# Shaping a nanobody against a DUF433 domain-containing protein

Target, a bacterial DUF433 domain-containing protein: MMTFEKFMTIDPDLLHGTPVFRGTRVPVETLFDYLTTGESINDFLEDFPTVTADLVKQVLEYSKLALVA

Starting nanobody, numbered sequentially along its chain: QVQLQESGGGLVQAGGSLRLSCAASGNIRRFLEMGWYRQAPGKERELVAGIDVLGITNYADSVKGRFTISRDNAKNTVYLQMNSLKPEDTAVYYCAVGSDVLLDGEEDYDYWGQGTQVTVSS

Here is the predicted structure of the unmutated complex.
């Protein structure tokens, strides 16, 4: 029962329909760009202060469940 | 606070090339939006090119195929490669960046540089 609307939004008029953290204009993909280049979650949260640590946690948990499904 | 410093402007012959750079300093190391605007004397400021945090670009029709915007997130810098320059490209070029803090209205940019002059002679 994974509803992504609690932590991300997909709107065709916002960043070309790119998934963003709920309540922000920050792409969820950008978090993964930080992580794959060796940057920390704290670095990400400092650069994008409208994103909360809880939203990051929910995205990571959602992604984990999708991978192991 | 964020400060923007443009460089790379100058005088160039028609058909020539210039590369503009804009380095951002301050407490934000990566912006949702970066872009270039220009303003010629007696004209309104206009968007030249924009690039978002995912690298997706948009261009004014008048520069498509001649100008290329890019960004280097490690240096917090946006570039504008300007090829096949024409006298009508003469203007002051401003870089601009937009953070993820709530932006009301239609503006995507909340920090602006002081501008760099580009002059294209025939």
């Amino acid at each position: 029962m994974m509803t992504f609307e609690k932590f991300m939004t997909i709107d065709p008029d916002l960043l070309h329909g790119t998934p963003v953290f709920r309540g922000t204009r920050v792409p969820v993909e950008t978090l993964f760009d930080y992580l794959t280049t060796g940057e920390s979650i704290n670095d990400f949260l400092e650069d994008f202060p409208t994103v909360t640590a809880d939203l990051v946690k929910q995205v990571l948990e959602y992604s984990k469940l999708a991978l192991v499904a | 606070q964020v400060q923007l410093q443009e460089s790379g402007g100058g005088l160039v012959q028609a058909g020539g090339s210039l590369r503009l750079s804009c380095a951002a300093s301050g407490n934000i190391r990566r912006f949702l939006e970066m872009g270039w605007y220009r303003q010629a004397p007696g004209k309104e400021r206009e968007l030249v090119a924009g690039i978002d945090v995912l690298g997706i670009t948009n261009y004014a029709d008048s520069v498509k195929g001649r100008f290329t915007i890019s960004r280097d997130n490690a240096k917090n810098t946006v570039y504008l490669q300007m090829n096949s320059l024409k006298p009508e490209d003469t203007a002051v070029y401003y870089c601009a960046v937009g953070s993820d803090v709530l932006l009301d209205g239609e503006e995507d940019y909340d920090y602006w540089g002081q501008g760099t002059q580009v002059t294209v002679s025939s």

Every structure and every statement about binding here comes from prediction, not measurement.

## CDR3 and the target loop around T50

The first variant, D100N in the nanobody's CDR3, is predicted to bind far worse than the starting design. D100 rests against target V26, F48 and T50, hydrogen-bonding to both the side chain and backbone of T50. Asparagine is similar in shape but uncharged, and with it the nanobody cannot be placed reliably, suggesting that the carboxylate matters in this setting. The starting design remains the template, the best sequence so far, from which the next variant is made.

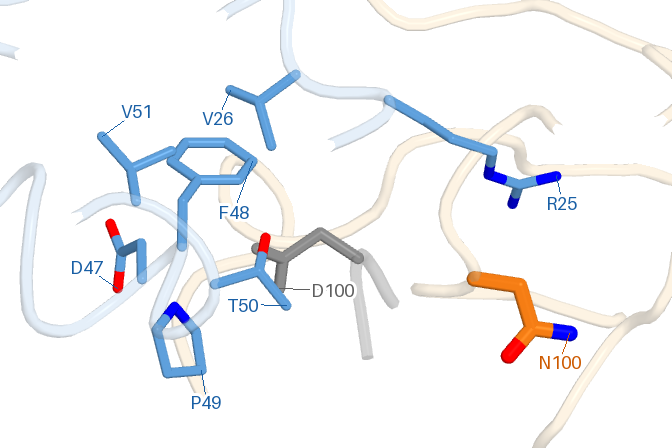
D100N is shown near target V26, F48 and T50, with the old side chain gray, the new one orange and target residues blue. Throughout, dashed lines are the polar contacts of just the one model drawn; some don't hold up in repeat predictions, and the text doesn't count them.

With S99G/D100N/L102D, computed binding drops steeply. Binder S99 only grazes target R25 and binder L102 has no lasting partner, so losing D100 is the likeliest cause, though no dependable complex emerges to confirm it.

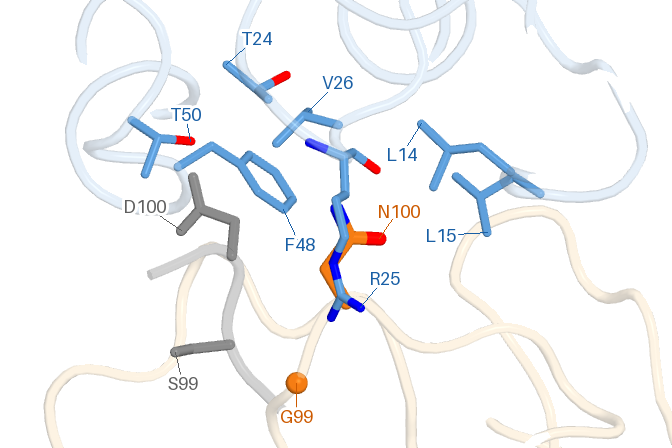
D100N and S99G appear beside target R25, V26, F48 and T50.

V53I/V101Q/L103V/D108L is expected to be a stronger binder and becomes the template. In CDR2, the larger I53 keeps the contact with target P27 and also reaches target F48, plausibly filling a hydrophobic gap. Binder Q101 lies against target P49, as valine did. The gain comes despite lost salt bridges, from binder D108 to target R25 and from binder R29 to target D43 and E46, and cannot be assigned to any one substitution.

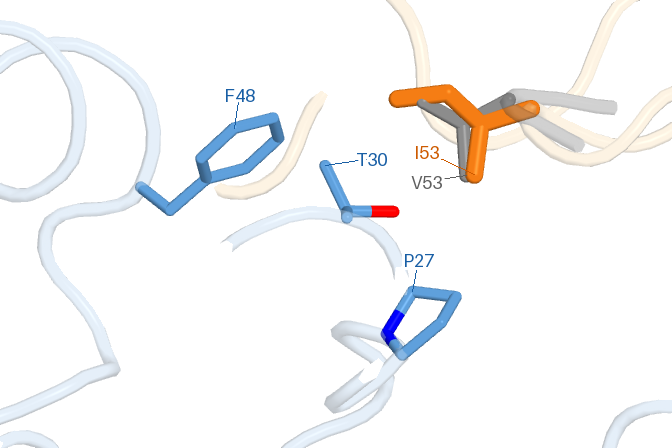
V53I is drawn with target P27, T30 and F48.

D100I makes the modelled interaction much weaker. Isoleucine's side chain cannot reproduce aspartate's hydrogen bonds to target T50, and the nanobody finds no convincing position. Hydrophobic bulk seems a poor replacement here, even beside target V26 and F48.

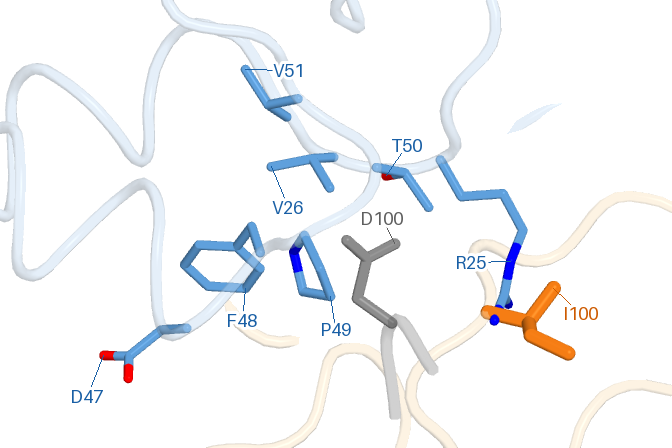
D100I is shown among target V26, F48, P49 and T50.

S99G/D100N/V103I is predicted to bind more weakly. The nanobody shifts: N100 gives up aspartate's bonds to target T50 and uses its backbone to bond with target R25, while I103 reaches target L14, G23 and T24. Meanwhile binder L32 leaves target V26 and F48, and binder Q101 leaves target P49. The new contacts apparently do not repay this lost packing.

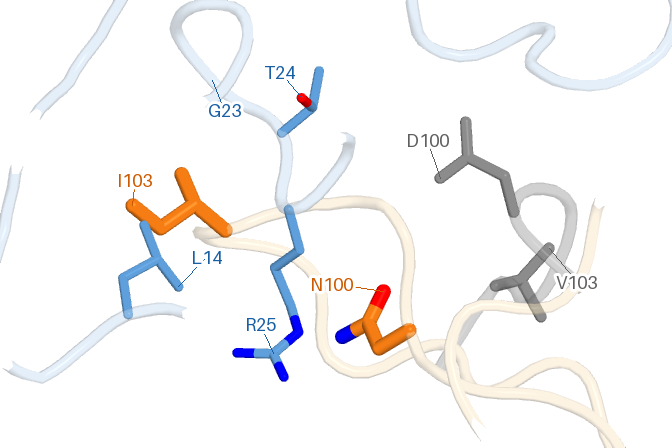
D100N and V103I appear with target L14, G23, T24 and R25.

## CDR1 and CDR2, from target Y34 to H16

Computed binding goes down sharply with R30D/E33D/L108K. In the template, CDR1's R30 lies against target Y34 and F48 and forms a salt bridge with target E39, whereas the other substituted residues hardly meet the target. No reliable arrangement is found, perhaps because aspartate at position 30 brings a negative charge toward an acidic surface.

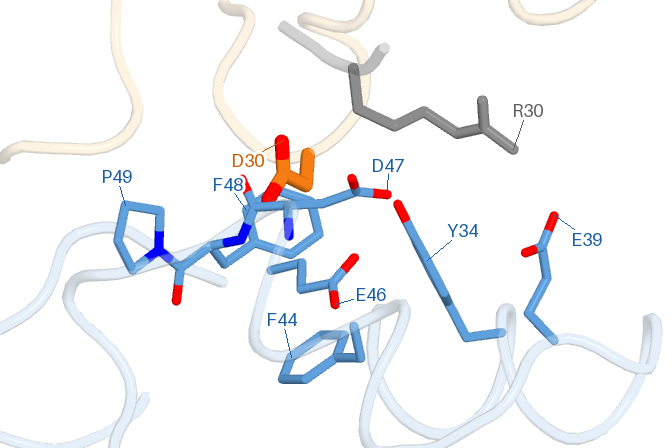
R30D is drawn near target Y34, E39 and F48.

L32W/D52M/I56H is expected to be a far weaker binder. Binder L32 fits against target R25, V26 and F48, while D52 and I56 in CDR2 meet target L15 and H16, respectively. Tryptophan may be too large for leucine's space, but the variant's structure is too uncertain to separate the three effects.

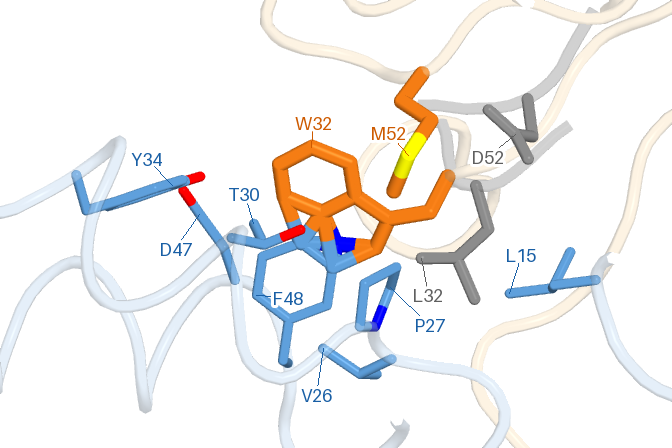
L32W and D52M are shown with target L15, V26 and F48.

## CDR3 beside target D47 and F48

D100N/L102D/L108D is predicted to bind more tightly and is carried forward as the template. N100 trades aspartate's bonds with target T50 for a hydrogen bond to the backbone of target D47, staying against target F48. Binder R29 regains its salt bridge to target D43 and its backbone bond to target D47.

Binder D102 and D108 make little or no direct contact, although their charge might suit target R25. D100N accompanied predicted losses earlier, even together with L102D, so its value appears to depend on the surrounding sequence.

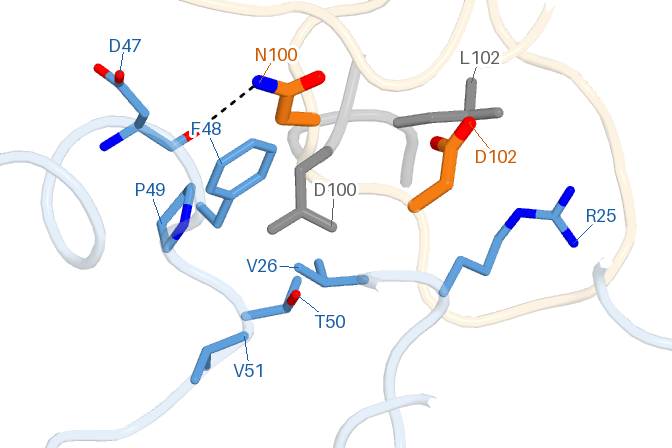
D100N and L102D appear beside target R25, D47, F48 and T50.

## CDR2 at target P27, and the flanking loops

The modelled interaction gets much weaker with L54Y/I56S/D102L/G105R. Binder L54 normally nestles among target T18, P27 and E29, and binder I56 covers target H16. Tyrosine could crowd the first site and serine underfill the second, while R105 could repel target R25. Without a trustworthy complex, these remain guesses.

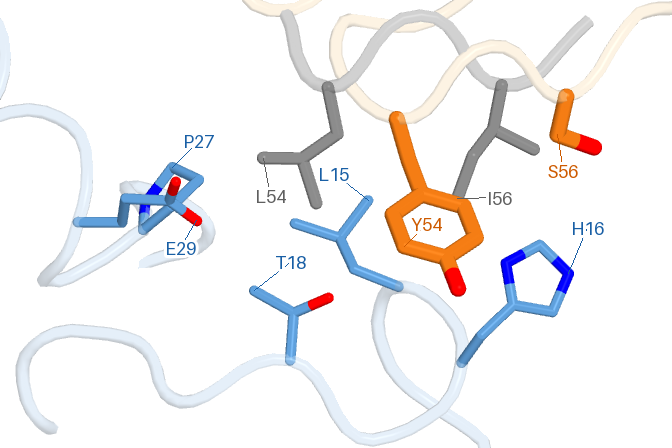
L54Y and I56S are drawn with target H16, T18, P27 and E29.

R29N/L54R/I56N is predicted to bind far worse. R29 in CDR1 forms salt bridges with target D43 and D47, which neutral asparagine cannot supply, and both hydrophobic CDR2 side chains become polar. Any of these could explain why the nanobody has no well-defined placement.

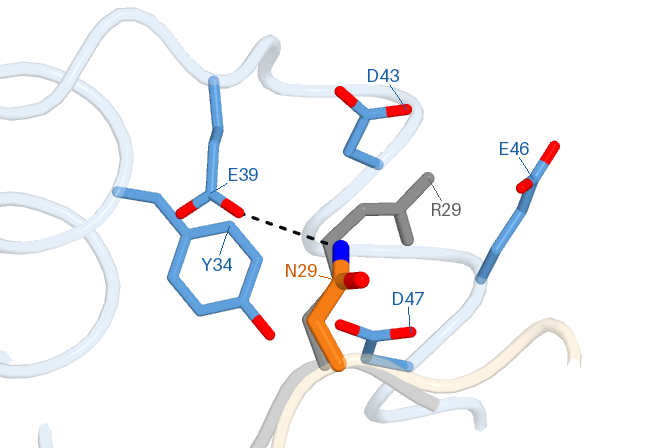
R29N is shown near target D43, E46 and D47.

For D102L/V103I/G105T/E107D, all in CDR3, computed binding goes down. Binder L102 takes over the contact with target T50 from position 103, whose isoleucine now meets target L14, G23 and T24. Binder R30 gains a hydrogen bond to target Y34, but binder R29 loses its salt bridge to target D43 and its backbone bond to target D47. Substitutions in one loop can thus unsettle another, which may be the cost here.

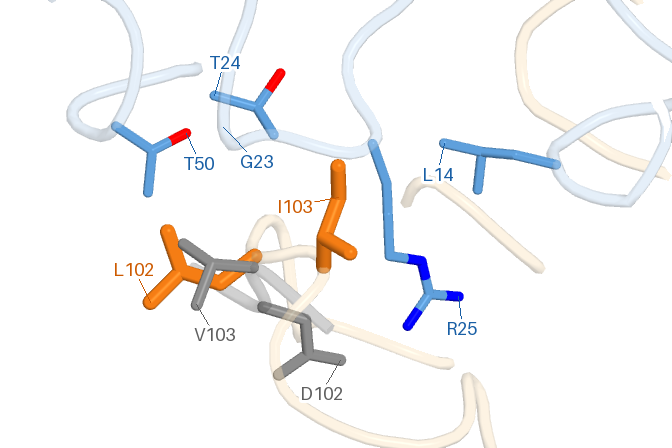
V103I and D102L appear with target L14, G23, T24 and T50.

L54D alone is expected to make a much weaker binder. It replaces the leucine lying against target T18, P27 and E29, and no credible complex results. A short, charged side chain probably sacrifices nonpolar contact while also being repelled by target E29.

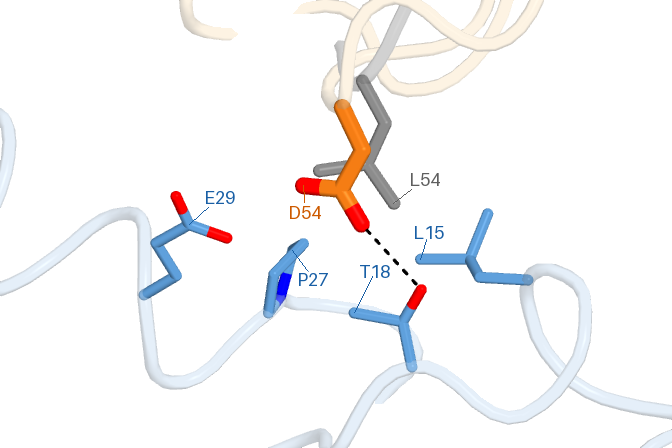
L54D is drawn among target L15, T18, P27 and E29.

## The rim of the interface and target R25

N27H/D102V/G105Y is predicted to bind far more weakly. Binder position 27 still only brushes target D47, while Y105 settles against target R25, which glycine scarcely reached. However, binder N100 loses target D47 and F48, and binder Q101 loses target P49. The bulky new contact may draw CDR3 away from more useful ones.

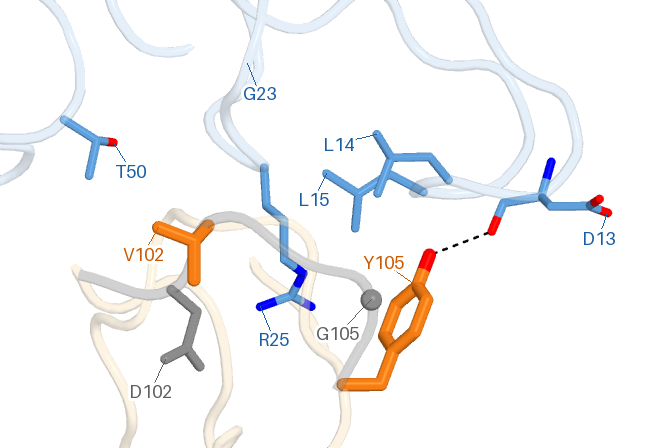
G105Y and D102V are shown near target L15, R25 and T50.

With N27G/L54V/I56L/D102E, the modelled interaction gets weaker. The shorter V54 retains target T18 and P27 but no longer reaches E29, while L56 preserves the contact with target H16. Binder R30 also loses its salt bridge to target E39, and binder L32 parts from target V26. Contacts gained elsewhere, including binder I28 against target D47, seem not to compensate.

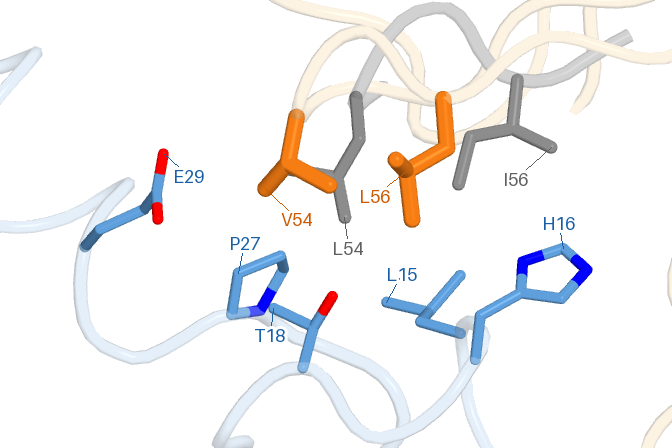
L54V and I56L appear beside target H16, T18, P27 and E29.

Computed binding goes up with S99G, which gives the new template. Neither serine nor glycine at this CDR3 position holds a steady contact with the target. Elsewhere, binder I28 gains contact with target D47 and binder D52 eases off target L15. These changes do not clearly explain the result, though glycine's flexibility may help the loop settle. Earlier variants containing S99G fared worse in prediction, showing how a group of substitutions can obscure the potential of one.

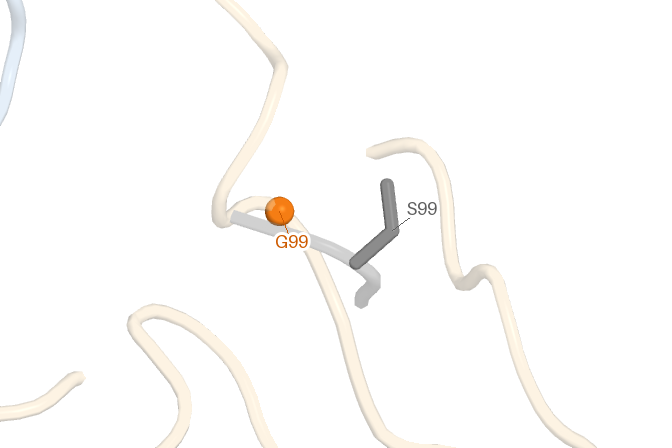
S99G is shown with no target residue close enough to draw.

## Across the three loops, around target F48

I56R/N100D/D102S/G105A is predicted to bind much worse. Binder R56 adds a hydrogen bond to the backbone of target L15, and binder D100 recovers its bonds to target T50 at the expense of the one to target D47. Binder I28, R29 and V103 lose packing against target D47, E39 and T50, respectively. The contacts leave the size of the drop unexplained, but new hydrogen bonds evidently do not guarantee a predicted gain.

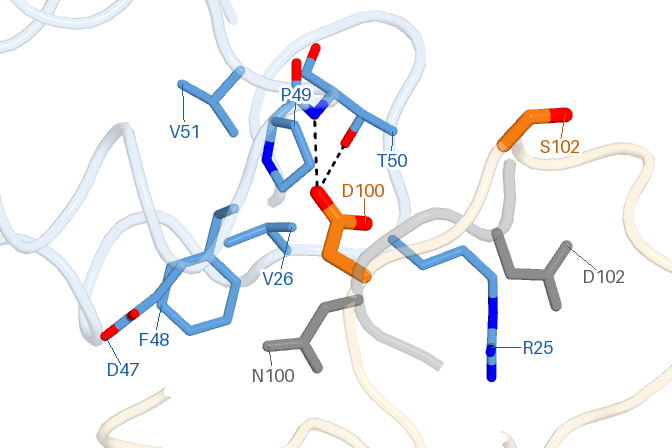
N100D and D102S are drawn with target D47, F48, P49 and T50.

R29L/D52G/I53V/G105A greatly weakens the modelled interaction. In this template, binder R29 forms salt bridges with target D43, E46 and D47, none of which leucine can make. Valine at position 53 probably also gives up isoleucine's reach to target F48. The variant cannot be positioned with confidence, so each substitution's share is unknown.

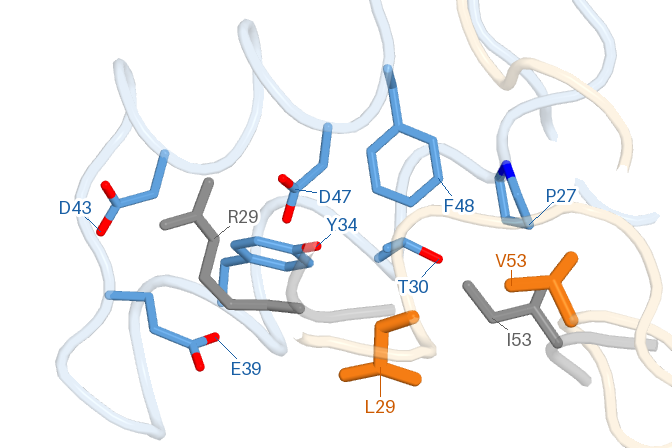
R29L and I53V appear with target P27, D43, D47 and F48.

I28F/L54G/N100H/D102K is expected to be a far weaker binder. Glycine removes the side chain that meets target L15, T18, P27 and E29, and histidine may not fit where N100 bonds to target D47. Phenylalanine could crowd that same target residue, while lysine brings positive charge near target R25. No dependable structure is available to distinguish these possibilities.

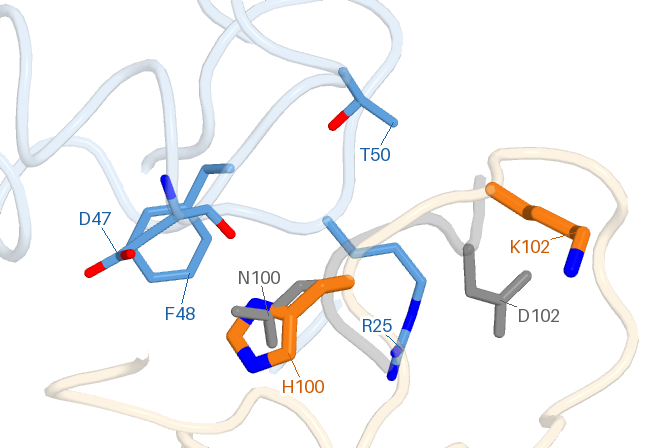
N100H and D102K are shown beside target R25, D47, F48 and T50.

Q101L sends computed binding down steeply. Binder Q101 rests against target P49, and with leucine the nanobody has no clear placement. Valine made the same contact in the starting design, so a simple need for polarity is doubtful. Leucine's shape may suit this loop poorly, but the contacts do not settle the question.

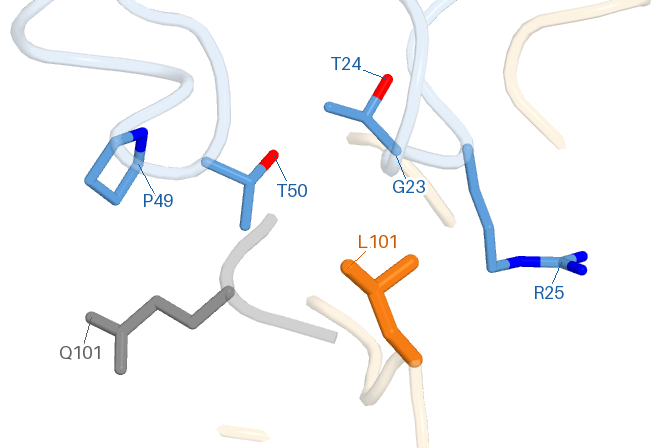
Q101L is drawn near target R25, P49 and T50.

## The whole interface

The best design overall carries V53I/S99G/D100N/V101Q/L102D/L103V, with position 108 back to its original aspartate. It is predicted to bind far better than the starting nanobody, and its interface is modelled with moderate confidence.

Final nanobody: QVQLQESGGGLVQAGGSLRLSCAASGNIRRFLEMGWYRQAPGKERELVAGIDILGITNYADSVKGRFTISRDNAKNTVYLQMNSLKPEDTAVYYCAVGGNQDVDGEEDYDYWGQGTQVTVSS

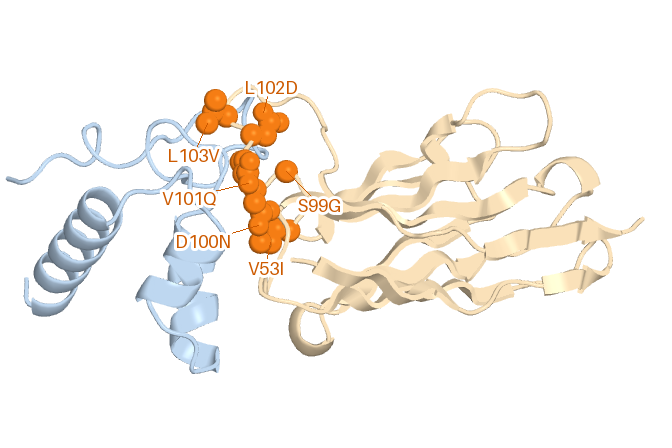
The final complex shows the target in pale blue, the binder in pale orange and the side chains that differ from the start as orange spheres.

The predictions favor a binder that pairs positive charge with the target's acidic helical patch and covers the neighboring nonpolar surface. In CDR1, that means R29 facing target D43, E46 and D47, R30 against target Y34, and a moderately sized hydrophobic residue, L32, on target V26 and F48. In CDR2, they favor aliphatic side chains: I53 on target P27 and F48, L54 among target T18, P27 and E29, and I56 on target H16. Of these positions, only 54 was tested alone.

In CDR3, the favored combination is a flexible G99, a hydrogen-bonding N100 at the backbone of target D47, Q101 on target P49, an acidic D102 and a small V103 on target T50. Whether position 100 does better as asparagine or aspartate appears to depend on the rest of the sequence.

The clearest things to avoid are aspartate at binder position 54, isoleucine at 100 and leucine at 101. Grouped substitutions also argue against removing the CDR1 arginines, enlarging L32, or gaining contacts at the rim at the expense of those around target D43, D47, F48 and P49.